Student: What surface does this nanobody cover on its target, a phosphotransferase enzyme family protein from Legionella?

Target: MISCGDVTLRHLFKEKVDPALLNTGVLNYTKIQRTVENKLPKLIALNIPDWRIGKIPLLYHGLIEQEEFLISDGLSKEEITALKNAYEFCTTLCKSLSKYQISETMNHCDFQDNNMVLNQKTGNISIIDWGETVITHPFLSLSGCLWNITYFHEIKPSDKIYEDFQRQWISPWLDMHQERDLLDALKITTQLTGIFAALGYKRMYVATMAQTRTVQQEHPGSVAGCLRSFLTESRLA

Starting nanobody: QVQLQESGGGLVQAGGSLRLSCAASGSGFSILAPTWYRQAPGKQREWVATMNTNDVTAYASSVEGRFTLSRDNAKNTVYLQMNSLKPEDTAVYYCNLVFMGNGYWGQGTQVTVSS

Tutor: A mostly helical one. The binder's CDR3 lies against target Trp147, Tyr151 and the helix bearing Cys226 and Ser229, while CDR1 reaches Glu154, CDR2 covers Leu236, and the framework meets Glu79. Numbering runs sequentially along each chain, without an antibody scheme. All structures, and whether each change helps or hurts binding, are computed predictions unconfirmed by experiment.

Student: How does the candidate V56R+N102Q fare?

Tutor: It scores above the start and becomes the parent sequence. Binder Val56 in CDR2 only grazes target Leu236, whereas arginine lies against it and hydrogen-bonds to its backbone. That may explain the gain, since CDR3 position 102 remains loosely engaged, but neither substitution is isolated.

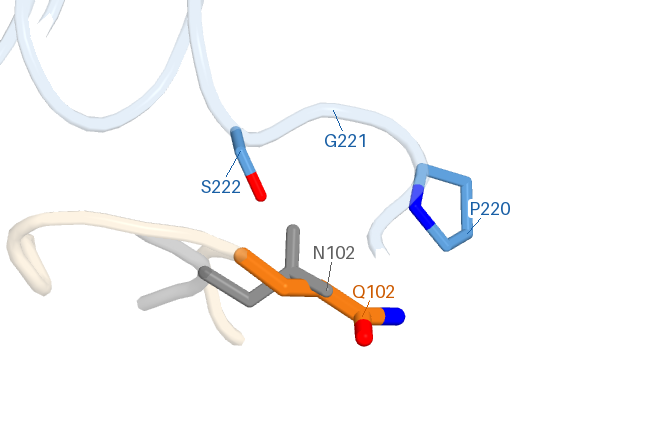
N102Q near target Pro220, Gly221 and Ser222, with the old side chain gray, the new orange and target residues blue. In every panel, a dashed line is a polar contact in that particular model; the text follows the consensus of the predictions, so the two can differ.

Student: What about G28E+R56Y+T57D+V98P?

Tutor: Predicted affinity falls sharply, and no reliable binding arrangement emerges. Binder Val98 rests on target Arg228 and Ser229, and proline might distort that part of CDR3, though losing the binder's Arg56 could also matter.

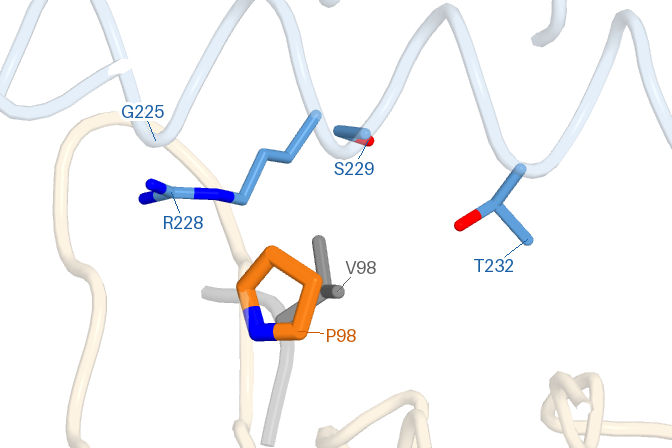
V98P overlaid on the parent's pose, near target Arg228 and Ser229.

Student: And Q102S alone?

Tutor: It is expected to hurt. Serine hydrogen-bonds to the backbone of target Pro220, which glutamine merely brushes, so the contacts don't explain the loss.

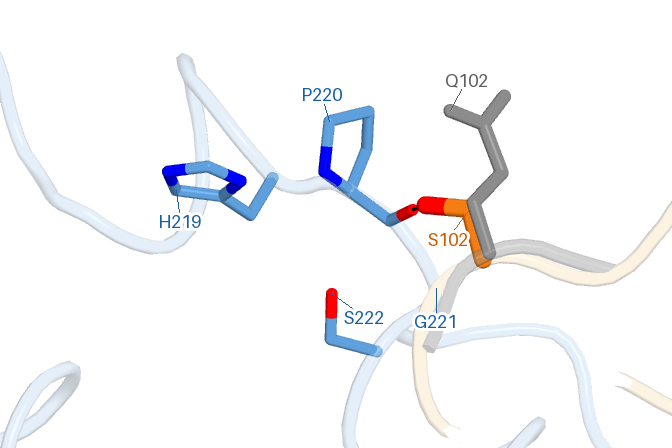
Q102S beside target Pro220 and Gly221.

Student: What does N54H+G101H do?

Tutor: It scores below the parent sequence. Both positions go from glancing to closer contact: binder His54 meets target Pro157, and His101 meets target Trp147 and hydrogen-bonds to Tyr201. However, binder Ile31 leaves target Thr150, so the added bulk may displace a neighbouring loop.

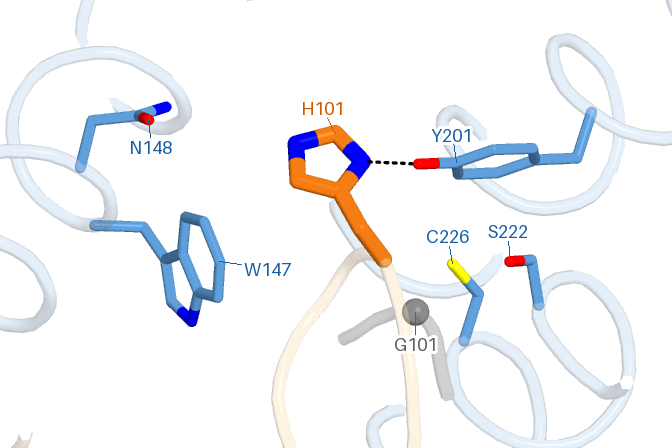
G101H among target Trp147, Tyr201 and Ser222.

Student: How about A58Y+G101V?

Tutor: This is predicted to be very damaging, leaving the binder's placement uncertain. Binder Ala58 sits against target Arg235 and Leu236, and Gly101 lies near target Tyr201 and Ser222. Either site may lack room for its replacement.

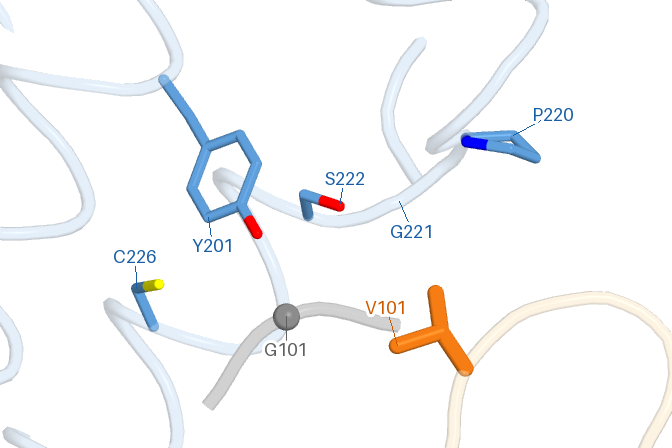
G101V overlaid on the parent's pose, near target Tyr201 and Ser222.

Student: What happens with I31S+F99N+G103T+Y104F?

Tutor: Predicted affinity falls, despite a new hydrogen bond from binder Thr103 to target Arg228. Binder positions 31 and 104 lose touch with target Tyr151. Asn99 still meets target Trp147 and Tyr151, but a small amide probably covers those rings less well than phenylalanine.

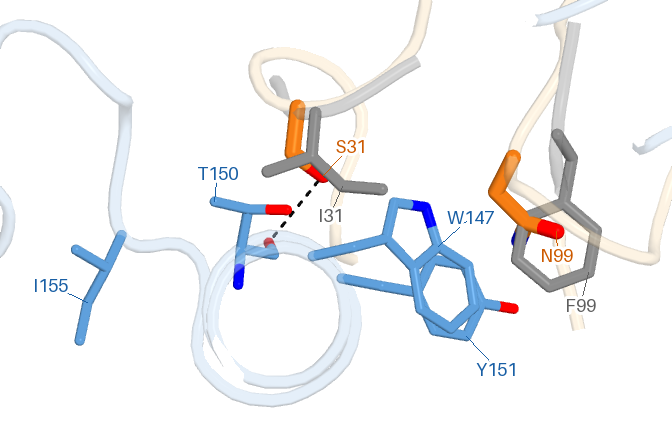
F99N and I31S by target Trp147, Thr150 and Tyr151.

Student: And G28R+F99Y+G101P+Q102F?

Tutor: The combination is predicted to be advantageous and is carried forward. Two barely engaged glycines give way to residues that make contact: binder Arg28 lies along target Tyr151 and Glu154, hydrogen-bonding to the former's backbone, and Pro101 fits against target Trp147, Tyr201 and Ser222. Binder Tyr99 keeps the aromatic contacts, while Phe102 finds no stable partner. The credit cannot be divided.

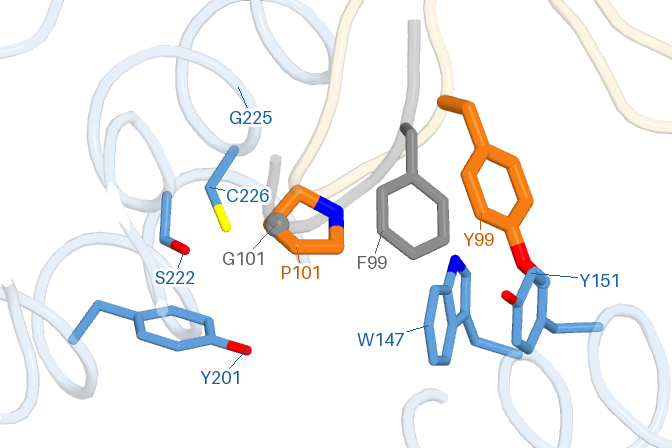
G101P and F99Y with target Trp147, Tyr151, Tyr201 and Ser222.

Student: What comes of I31D+A33V+Y99R+F102Y?

Tutor: It scores far below the new parent sequence, without a dependable pose. Binder Ile31 and Tyr99 cover the target patch around Tyr151, and burying charges there may cost too much in lost hydration.

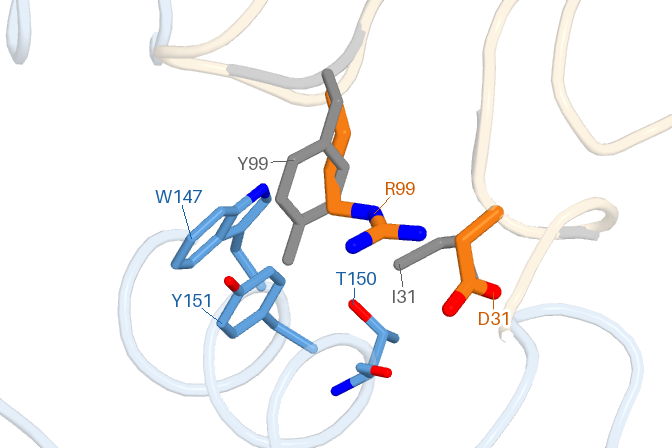
Y99R and I31D overlaid on the parent's pose, near target Trp147, Thr150 and Tyr151.

Student: What about S27T+I31Y in CDR1?

Tutor: The pair is expected to hurt. Binder position 31 trades target Thr150 and Tyr151 for Glu154 and Lys156, hydrogen-bonding to the glutamate's backbone, while position 27 loses its faint contact with that glutamate. With contacts also gained elsewhere, the cause is unclear.

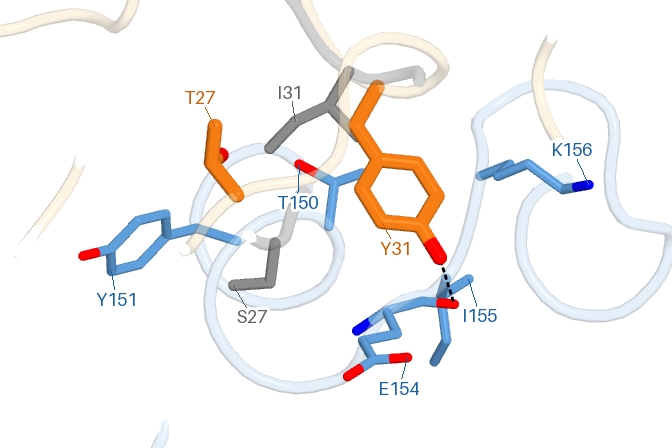
I31Y and S27T near target Thr150, Tyr151, Glu154 and Lys156.

Student: How does M100I compare?

Tutor: It is predicted to be damaging. Both residues touch target Trp147, Thr193, Cys226 and Ser229 and make the same backbone hydrogen bond, so the contacts give no reason. Perhaps flexible methionine fits this pocket better than branched isoleucine.

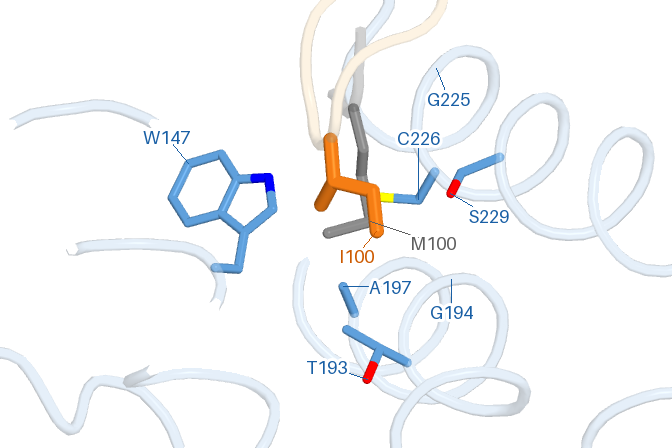
M100I among target Trp147, Thr193, Cys226 and Ser229.

Student: And N52F?

Tutor: Predicted affinity drops steeply. Binder Asn52 rests against target Leu236, but with phenylalanine no trustworthy complex emerges. A hydrophobic neighbour evidently doesn't guarantee that a hydrophobic replacement fits.

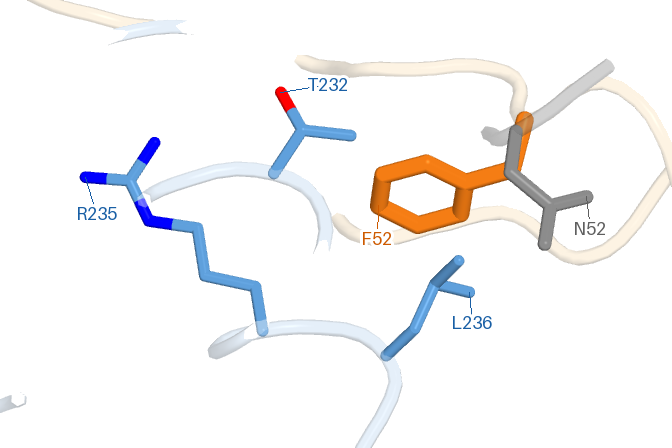
N52F overlaid near target Thr232, Arg235 and Leu236.

Student: What does I31L do?

Tutor: It is expected to help, and joins the parent sequence. Leucine keeps target Thr150 but gives up isoleucine's contact with Tyr151. That doesn't explain a gain, though moving the branch away from the backbone may let CDR1 settle more comfortably.

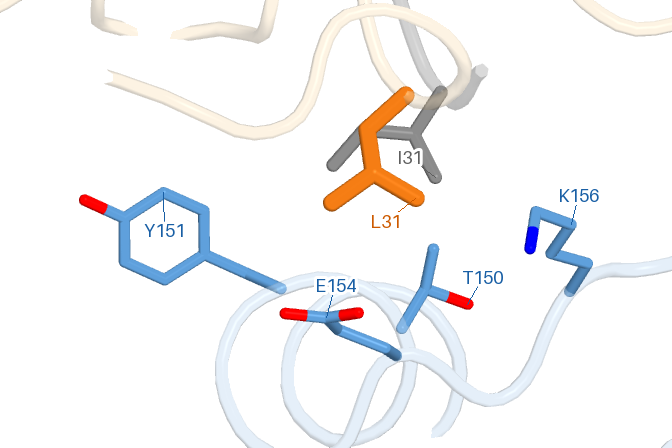
I31L beside target Thr150 and Tyr151.

Student: Suppose R28G+Y99F restores two starting residues?

Tutor: That candidate scores below its parent. Binder Gly28 swaps arginine's packing against target Glu154 for a backbone hydrogen bond. Phe99 still covers target Trp147 and Tyr151 but loses tyrosine's hydrogen bonds to their backbones. The hydroxyl may therefore matter, although the two reversions aren't separated.

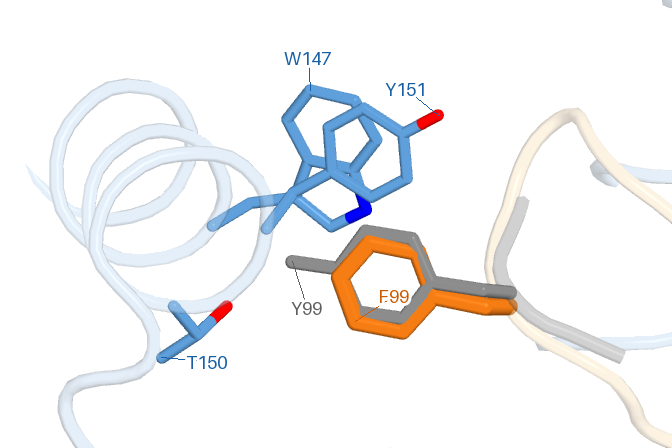
Y99F with target Trp147, Thr150 and Tyr151.

Student: How about V98H+P101A?

Tutor: Predicted affinity rises, and both substitutions are kept. Binder His98 retains valine's contacts with target Arg228 and Ser229, and its polar ring adds a hydrogen bond to Thr232. Ala101, like proline, touches target Tyr201 and Ser222. Elsewhere, CDR1 gains contact with target Lys156 while CDR3 loses hydrogen bonds to Trp147, so the benefit may involve a broader shift.

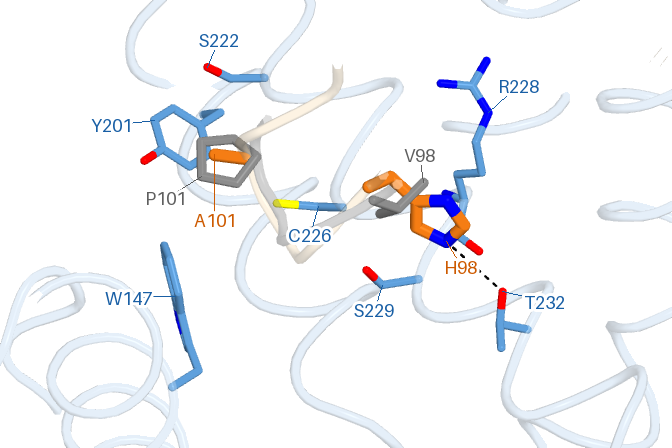
P101A and V98H near target Tyr201, Ser222, Arg228 and Thr232.

Student: And S30E+N52W?

Tutor: This is predicted to be damaging, which the added contacts don't explain. Binder Glu30 replaces serine's hydrogen bond to target Lys156 with a salt bridge, and Trp52 reaches target Thr232 as well as Leu236. Since tryptophan can be placed here, size alone is unlikely to explain phenylalanine's result.

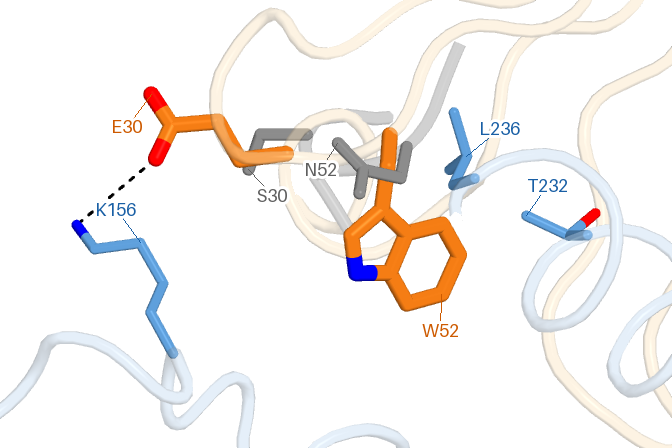
N52W and S30E with target Lys156, Thr232 and Leu236.

Student: What about L31E+R56S+Y99P+F102S?

Tutor: It is expected to hurt badly, with no convincing pose. In the parent sequence, binder Tyr99 and now Phe102 both cover target Trp147 and Tyr151. Removing both rings plausibly undermines that patch, while the other substitutions put a negative charge near target Glu154 and shorten the side chain reaching Leu236.

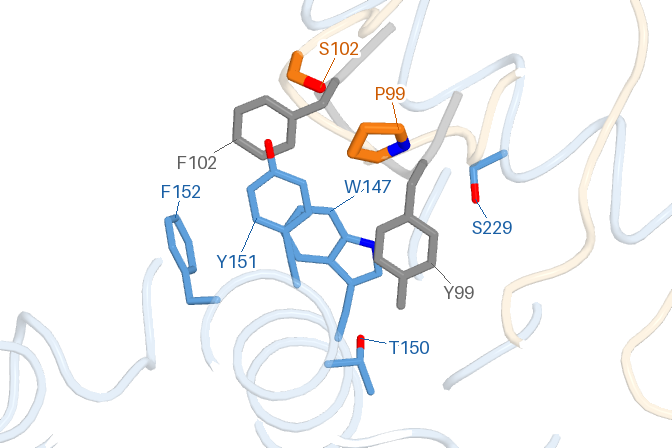
Y99P and F102S overlaid near target Trp147, Tyr151 and Phe152.

Student: Which design comes out best overall?

Tutor: The parent sequence established by V98H+P101A. It carries G28R+I31L+V56R+V98H+F99Y+G101A+N102F, scores far above the start, and has a confidently predicted interface.

Final nanobody: QVQLQESGGGLVQAGGSLRLSCAASGSRFSLLAPTWYRQAPGKQREWVATMNTNDRTAYASSVEGRFTLSRDNAKNTVYLQMNSLKPEDTAVYYCNLHYMAFGYWGQGTQVTVSS

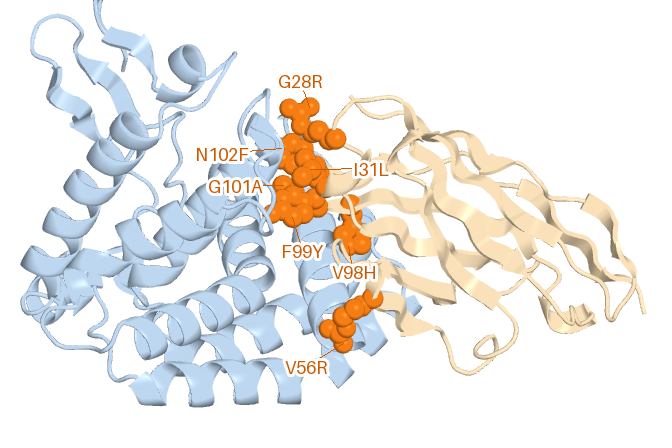
The final complex, with the target pale blue, the binder pale orange and side chains differing from the start as orange spheres.

Student: So what does this target want from a binder?

Tutor: The predictions favor a CDR3 that covers target Trp147 and Tyr151 with aromatic rings, here binder Tyr99 and Phe102, and keeps Met100 in the adjoining pocket. Compact alanine or proline at 101 and hydrogen-bonding histidine at 98 appear in improved candidates. Around that core, the favored binder has Arg28 and Leu31 near target Glu154, Ser30 bonding to target Lys156, and Asn52, Arg56 and Ala58 around target Leu236. Framework Tyr37 hydrogen-bonds to target Glu79 and Arg228.

Single substitutions support leucine over isoleucine at binder position 31 and argue against Ile100, Phe52 and Ser102. Less certainly, because they come in combinations, the predictions disfavor acidic residues at 31, nonaromatic residues at 99, proline at 98, and valine or histidine at 101. An extra hydrogen bond or salt bridge does not by itself ensure higher predicted affinity.